Mutating a minibinder against SH3 domain-binding glutamic acid-rich-like protein

The starting design was a helical minibinder of 77 residues, and modelling could not settle where it sat on its target, SH3 domain-binding glutamic acid-rich-like protein. All structures and binding effects here are model predictions and should not be taken as experimental findings.

Target sequence: MVIKVYFSSVTGIPEVNSRQKLLYSILETKQIKYAIVDVSQDSNKDEKEYMIKYATQSGGTKSQPNPEVPFTPQIFNDGVYCGDYNSFEVANELGTLKEFLKING

Starting binder: DEEFEEEEKEMAKELSKEFSDPEIKELIKIAYKLARKNIAAAINFYVKLRKFLSESEQEKVKRFIREFLRILRRAKQ

Predicted complex (target, then binder):
């Protein structure tokens, strides 16, 4: 069971950068193991296409609520889509992060 | 589990009484039904819905979601 976080190391959107850092901090604090995929790298072209195909949540920000291509971060478990940062944040706030990530169940 | 489903339905009915708009009430019932099968989908649905809720209404929904999760966790014991 592998939690995979799609992220971009090259983004001009400060809110996306902050979200990616907060996501890692939360996962590490809760001792949740994860792998990362940098969708800005050409070597990850196939992984980026997979994220775009199956990430049904936009990852929208206050300044860009409905992007044409899903914003990072996007979270998967063993290839099954969990959600965008907006959903992750709510799951964490409500204490349901393990259920959201499909861990233990 | 049929007993578990009935508790979920009752909680959704209680939450929907906090809202007067019948479309919002129906959406809340859908969200609870989704949560039984896929909590991530239910959370995403709430994230989209909360833009139409006041801060007070959002707190009511969060409180009910936390109680719903207690019921789910108890059922797994």
């Amino acid at each position: 069971m592998v939690i995979k976080v799609y992220f971009s190391s090259v983004t001009g959107i400060p809110e996306v950068n902050s979200r990616q850092k907060l996501l890692y901090s939360i996962l590490e604090t809760k001792q949740i193991k994860y792998a990362i995929v940098d969708v800005s790298q050409d070597s990850n072209k196939d992984e980026k296409e997979y994220m775009i195909k199956y990430a049904t949540q936009s990852g929208g920000t206050k300044s860009q609520p409905n992007p044409e291509v899903p914003f990072t971060p996007q979270i998967f478990n063993d290839g099954v889509y969990c959600g965008d940062y907006n959903s992750f944040e709510v799951a964490n706030e409500l204490g349901t992060l393990k259920e959201f990530l499909k861990i233990n169940g | 589990d049929e007993e578990f489903e009935e508790e979920e339905k009752e909680m959704a009915k209680e939450l929907s009484k906090e809202f007067s708009d019948p479309e919002i009430k129906e959406l809340i019932k859908i969200a609870y039904k989704l949560a039984r099968k896929n909590i991530a989908a239910a959370i995403n649905f709430y994230v989209k819905l909360r833009k139409f809720l006041s801060e007070s209404e959002q707190e009511k929904v969060k409180r009910f979601i936390r109680e719903f999760l207690r019921i789910l966790r108890r059922a797994k014991q």

Each mutant was built on, and compared with, the best design so far, called the reference. Mutations were always in the binder.

1. Arg73 to Glu changed a residue in helix 4 that had no assignable contacts. This mutant was predicted to bind far more avidly than the starting design and became the reference. The binder now had a defined position, with Glu73 near target Glu99. Neighbouring carboxylates should repel, so this contact did not explain the gain.

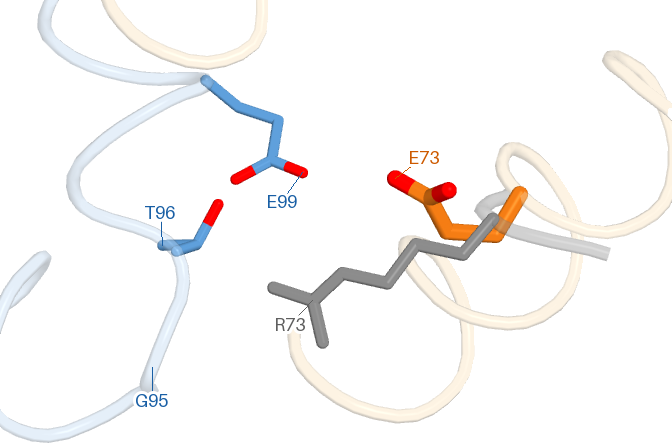
Arg73 to Glu near target Gly95, Thr96 and Glu99, with the old side chain gray, the new one orange and target residues blue, as in all close-ups. Here and below, any dashes link polar atoms that lie close in one sampled model; a bond that most other predictions lack is treated as absent in the text.

2. Arg50 to Asn and Lys62 to Val came together. Arg50, in helix 3, grazed target Asn86 and Val90, while Lys62, in helix 4, formed a salt bridge with target Glu93 and lay against Leu94. With these mutations the predicted complex weakened sharply, and the reference stood. No reliable placement remained. Valine cannot pair with a carboxylate, a plausible cause, although Asn50 may have contributed.

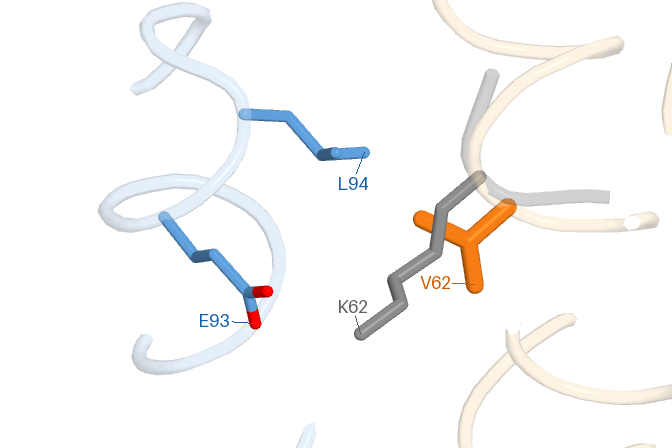
Lys62 to Val, overlaid on the earlier design's pose, beside target Glu93 and Leu94.

3. Consider Val47 to Asp, Arg66 to His and Glu73 to Leu. Val47, in helix 3, rested on target Asn86 and Ser87, Arg66 in helix 4 on target Leu94, and Glu73 sat near target Glu99. Predicted affinity was greatly lowered, and the mutant was dropped. Its position was undefined. Putting a charge into the packed site at 47 could have been costly, but the three effects were inseparable.

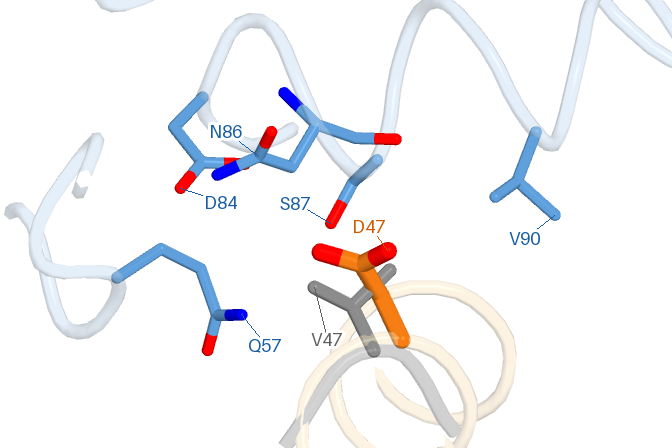
Val47 to Asp, overlaid on the earlier design's pose, with target Gln57, Asp84, Asn86, Ser87 and Val90.

4. Leu69 to Ile altered a helix 4 side chain that lay against target Thr96. The mutation was predicted to strengthen binding and was carried forward. Ile69 touched target Glu99 as well as Thr96. Since the isomers are equally large, the benefit probably came from shape, with branching nearer the backbone suiting this patch.

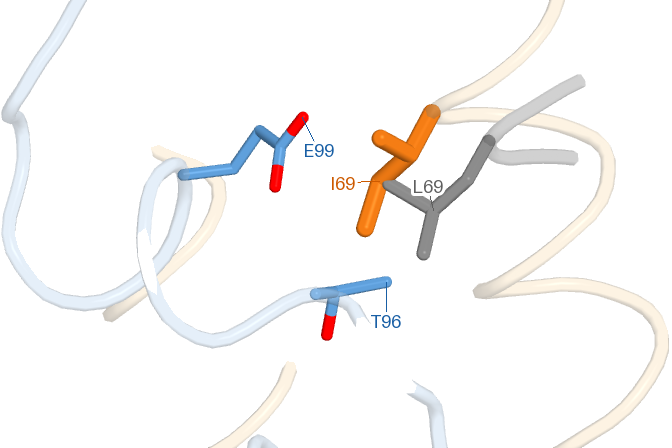
Leu69 to Ile beside target Thr96 and Glu99.

5. Val47 to Thr, Arg66 to Lys and Lys76 to Asn were combined. Val47 contacted target Asn86 and Ser87, Arg66 lay on target Leu94 and hydrogen-bonded to its backbone, and Lys76, in helix 4, brushed target Asn104. The modelled complex bound much less tightly than the reference, which was retained. The binder could no longer be placed with confidence. Threonine keeps valine's shape but adds a hydroxyl, so polarity at 47 was again a suspect, as was losing the arginine's hydrogen bond.

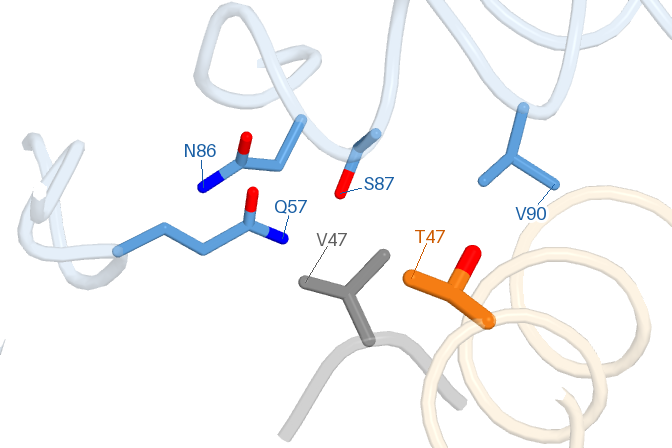
Val47 to Thr with target Gln57, Asn86, Ser87 and Val90.

6. Asn44 to Ser and Tyr46 to Gln both fell in helix 3. Asn44 nestled against target Gln57, made a backbone hydrogen bond with it, and also hydrogen-bonded to target Ser87 and the backbone of Cys82. Tyr46 covered target Val90. With the reference as the baseline, the pair lowered predicted affinity steeply and was discarded. No settled binding mode emerged. Serine is probably too short to reproduce the amide's network, and glutamine offers valine less nonpolar surface than an aromatic ring does.

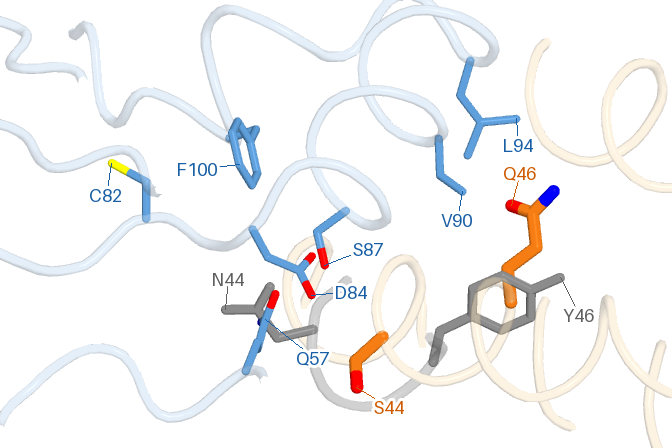
Asn44 to Ser and Tyr46 to Gln, with target residues including Gln57, Cys82, Ser87 and Val90.

7. Val47 to Met, Lys62 to Leu and Glu73 to Met replaced residues that touched target Asn86 and Ser87, Glu93 and Leu94, and Glu99, respectively. This mutant was expected to bind far less avidly than the reference and was set aside. Its placement was uncertain. Leucine could not keep the salt bridge, and methionine may have been too long for position 47, so added hydrophobicity apparently did not compensate.

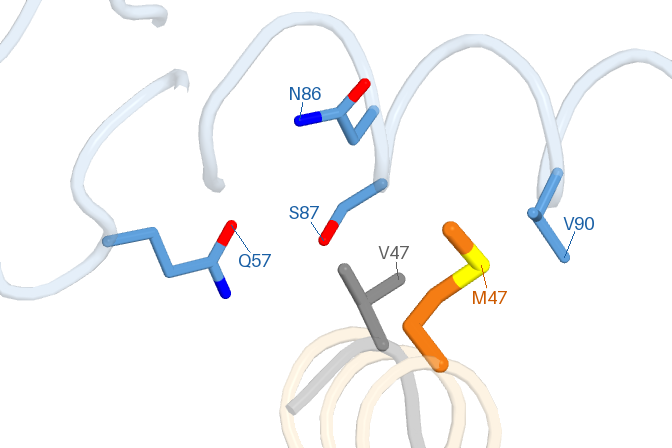
Val47 to Met with target Gln57, Asn86, Ser87 and Val90.

8. Asn44 to Tyr, Lys62 to Gln and Glu73 to Met involved the hydrogen bonds to target Gln57, Cys82 and Ser87, the salt bridge to target Glu93, and the contact with target Glu99. The computed complex weakened greatly, leaving the reference unchanged. The model again found no dependable position. A bulky ring would hardly fit the asparagine's network, and glutamine lacks lysine's charge; either could have been responsible.

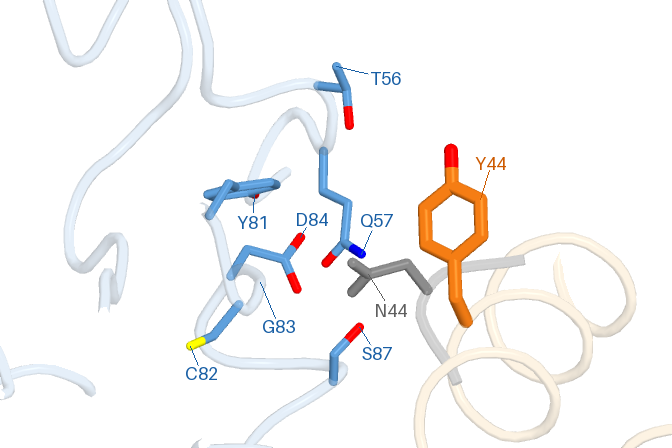
Asn44 to Tyr, with target residues including Gln57, Cys82 and Ser87.

9. Next came Asn38 to Asp, Ile69 to Val and Glu73 to Arg. Asn38, in the loop before helix 3, hydrogen-bonded to target Lys102; Ile69 touched target Thr96 and Glu99; and Glu73 pressed against that same glutamate. Predicted affinity was raised, and this mutant became the reference. Asp38 formed a salt bridge with Lys102, Val69 kept the isoleucine's partners, and Arg73 paired with Glu99 while hydrogen-bonding to the backbone of target Gly95. Better charge matching was the likely reason. Yet the unplaced starting design also had Arg73, so its value seemed to depend on the other residues.

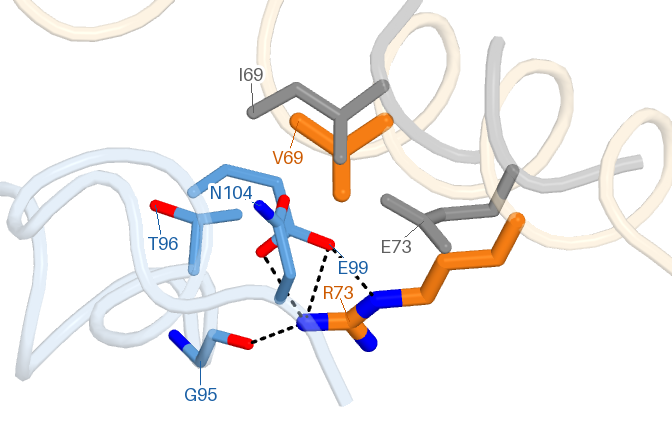
Glu73 to Arg and Ile69 to Val with target Gly95, Thr96, Glu99 and Asn104.

10. Arg66 to Tyr and Val69 to Glu changed residues resting on target Leu94 and on target Thr96 and Glu99, respectively. The pair was predicted to weaken binding and was not kept. Both new side chains retained those partners, but Glu69 brought negative charge close to Glu99, and binder Ile43 lost contact with target Phe100. Repulsion was a reasonable explanation, though Tyr66 was never tested alone.

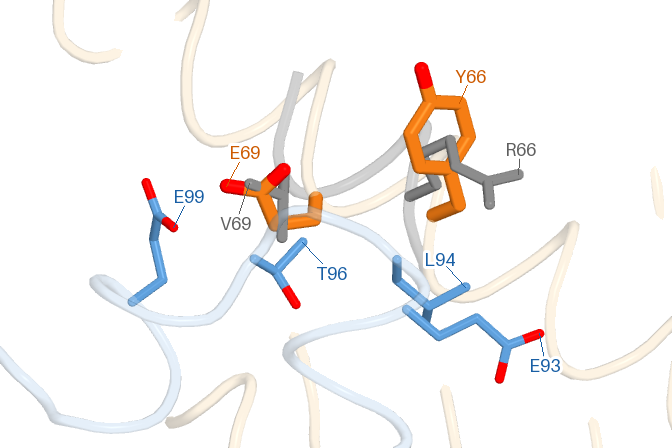
Val69 to Glu and Arg66 to Tyr with target Glu93, Leu94, Thr96 and Glu99.

11. Met11 to Leu, in helix 1, accompanied Leu49 to Asn, in helix 3. Neither original residue touched the target consistently. The modelled complex bound more tightly than the reference, and both mutations were adopted. The new residues also lacked steady target contacts, leaving the gain unexplained by the interface.

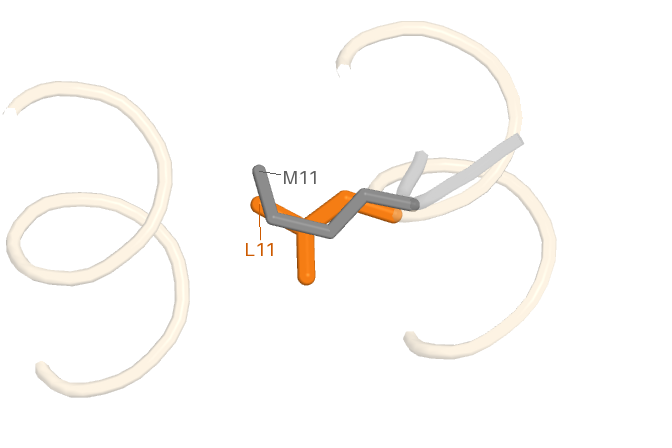
Met11 to Leu, with no target residue near enough to show.

12. Phe4 to Leu, Lys13 to Glu and Leu15 to Ala all lay in helix 1, without lasting target contacts. Relative to the reference, they lowered predicted affinity and were dropped. The replacements gained no contacts either. Altered packing or charge within the binder was possible, but only a conjecture.

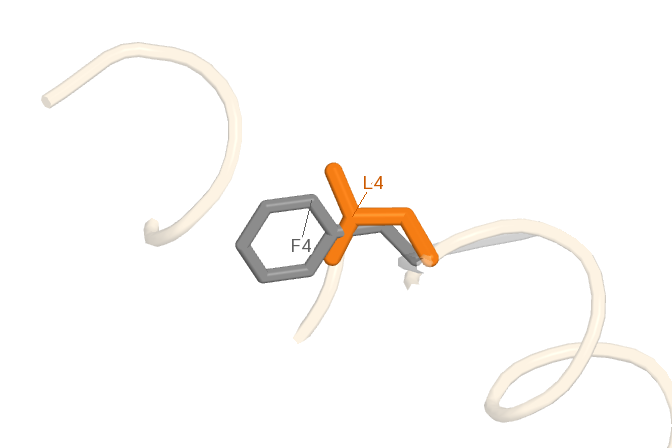
Phe4 to Leu, with no target residue close enough to draw.

13. Ala40 to Leu and Lys48 to Gln, in helix 3, were joined by Ile65 to His, in helix 4. Ala40 sat against target Cys82 and Phe100, Lys48 lay along target Gln57 and hydrogen-bonded to the Thr56 backbone, and Ile65 touched target Leu94. This mutant was expected to bind much less avidly, so the reference stayed. It had no well-defined position. Crowding at 40, a lost hydrogen bond at 48 or polarity at 65 could each have contributed.

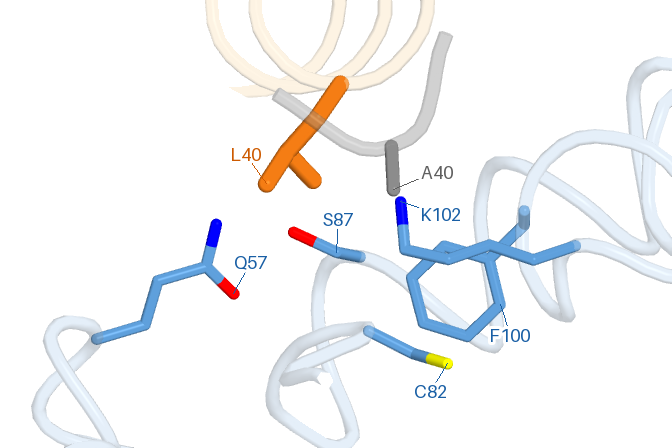
Ala40 to Leu, with target residues including Cys82, Phe100 and Lys102.

14. Lys9 to Glu reversed a helix 1 charge that had no regular partner on the target. The predicted complex held about as well as before, and the reference kept its lysine. Glu9 made no steady target contact either, consistent with a position indifferent to charge.

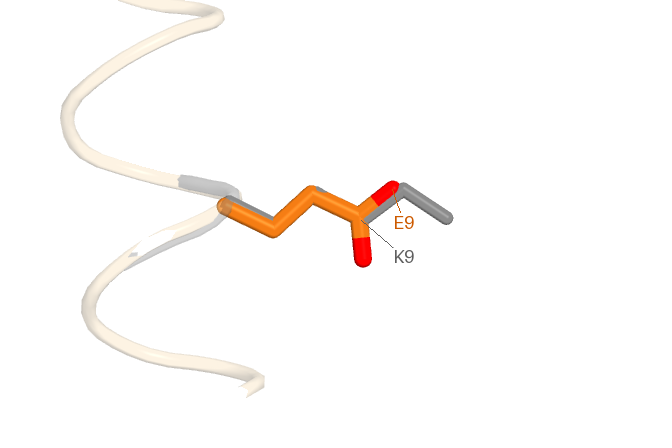
Lys9 to Glu, with no target residue within drawing range.

15. Consider Ala40 to Met alone, at the contact with target Cys82 and Phe100. Predicted affinity was lowered, and alanine was retained. Met40 kept Phe100 but exchanged Cys82 for target Ala91 and Glu99. Binder Ile43 moved from target Ser87 and Ala91 to Leu94 and Thr96. Binder Arg66 gained a salt bridge with target Glu93, while binder Asp38 lost its own with target Lys102. The larger side chain apparently pushed the binder out of register, which also fitted the earlier leucine result.

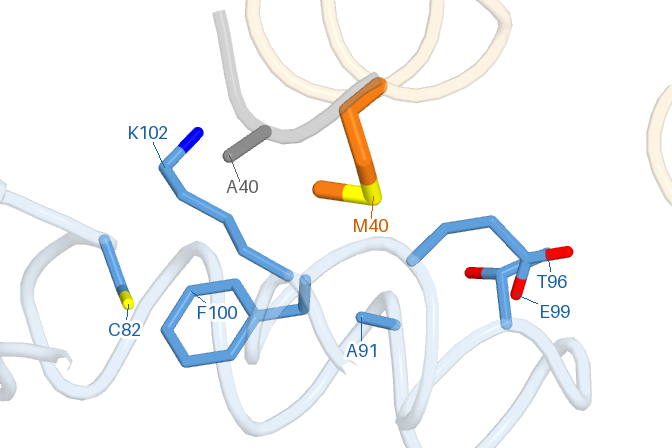
Ala40 to Met, with target residues including Cys82, Ala91, Glu99 and Phe100.

16. Ile39 to Lys, in helix 3, was paired with Val69 to Tyr. Both original residues leaned on target Glu99, and Val69 also on Thr96. The combination was predicted to weaken binding and was discarded. Lys39 only skimmed target Glu99 and Lys102, forming no salt bridge. Tyr69 kept the valine's partners, and binder Arg73 gained packing against Glu99. Lost packing at 39 or excess bulk at 69 may have outweighed that addition.

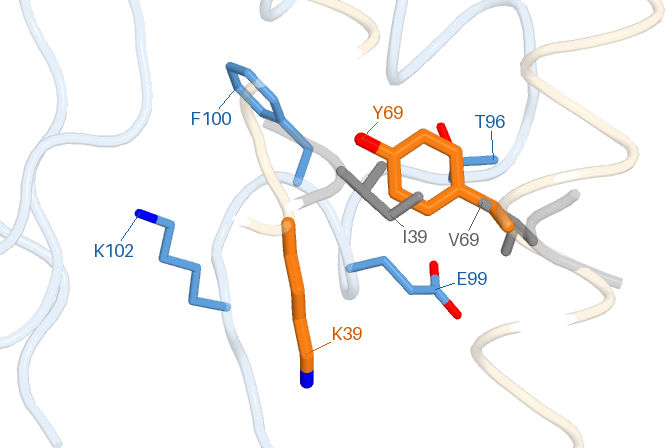
Val69 to Tyr and Ile39 to Lys with target Thr96, Glu99, Phe100 and Lys102.

17. Ala12 to Tyr and Leu15 to Ala, in helix 1, came with Arg36 to Lys, in helix 2. None of these positions contacted the target persistently. The computed complex bound more tightly than the reference, and all three were kept. No steady contacts appeared to account for this. Leu15 to Ala had also featured in mutant 12, so its own effect remained unknown.

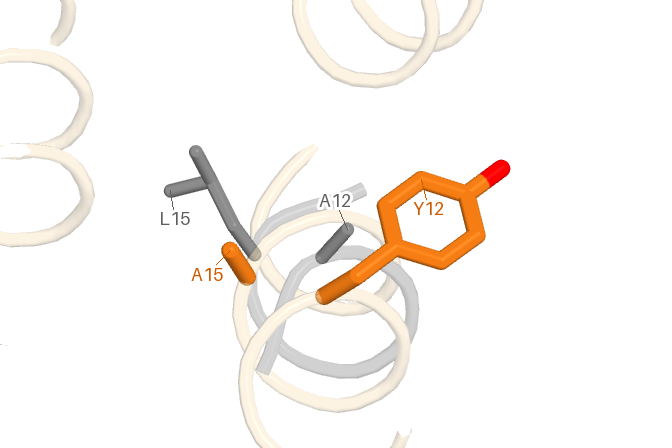
Ala12 to Tyr and Leu15 to Ala, with no target residue nearby to show.

Mutant 17 was the best design overall, with a confidently modelled interface and far stronger predicted binding than the start. It carried Leu11, Tyr12, Ala15, Lys36, Asp38, Asn49 and Val69, with position 73 back at arginine.

Final binder: DEEFEEEEKELYKEASKEFSDPEIKELIKIAYKLAKKDIAAAINFYVKNRKFLSESEQEKVKRFIREFVRILRRAKQ

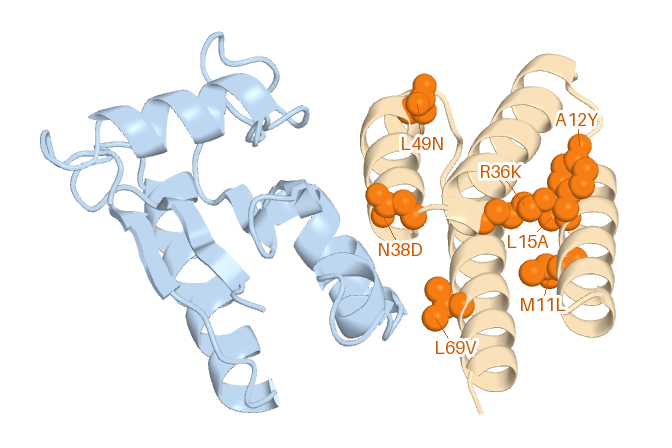
The final complex, with the target pale blue, the binder pale orange and side chains differing from the start as orange spheres.

The predictions favored a binder that laid helices 3 and 4 across the target's helical surface from Asn86 to Phe100. In helix 3, they favored a small residue at 40 against target Cys82 and Phe100, and Asn44 for hydrogen bonds to target Gln57, Cys82 and Ser87. Nonpolar surface came from Ile39 on target Glu99, Ile43 on Ser87, Val90, Ala91 and Phe100, Tyr46 on Val90, and Val47 on Asn86, Ser87 and Val90. In helix 4, Ile65 covered target Leu94, and a compact, branched residue at 69 suited target Thr96 and Glu99.

Around this core, the favored design matched charges: binder Asp38 with target Lys102, Lys62 with target Glu93 and, in this context, Arg73 with target Glu99. Binder Lys48 reached the target Thr56 backbone, while binder Glu59 remained near the like charge of target Glu93, an untested mismatch.

The predictions argued most directly against bulk at 40. They also disfavored mutants that replaced Asn44, Val47 or Lys62, or put an acid or a ring at 69, although those mutations always came with others.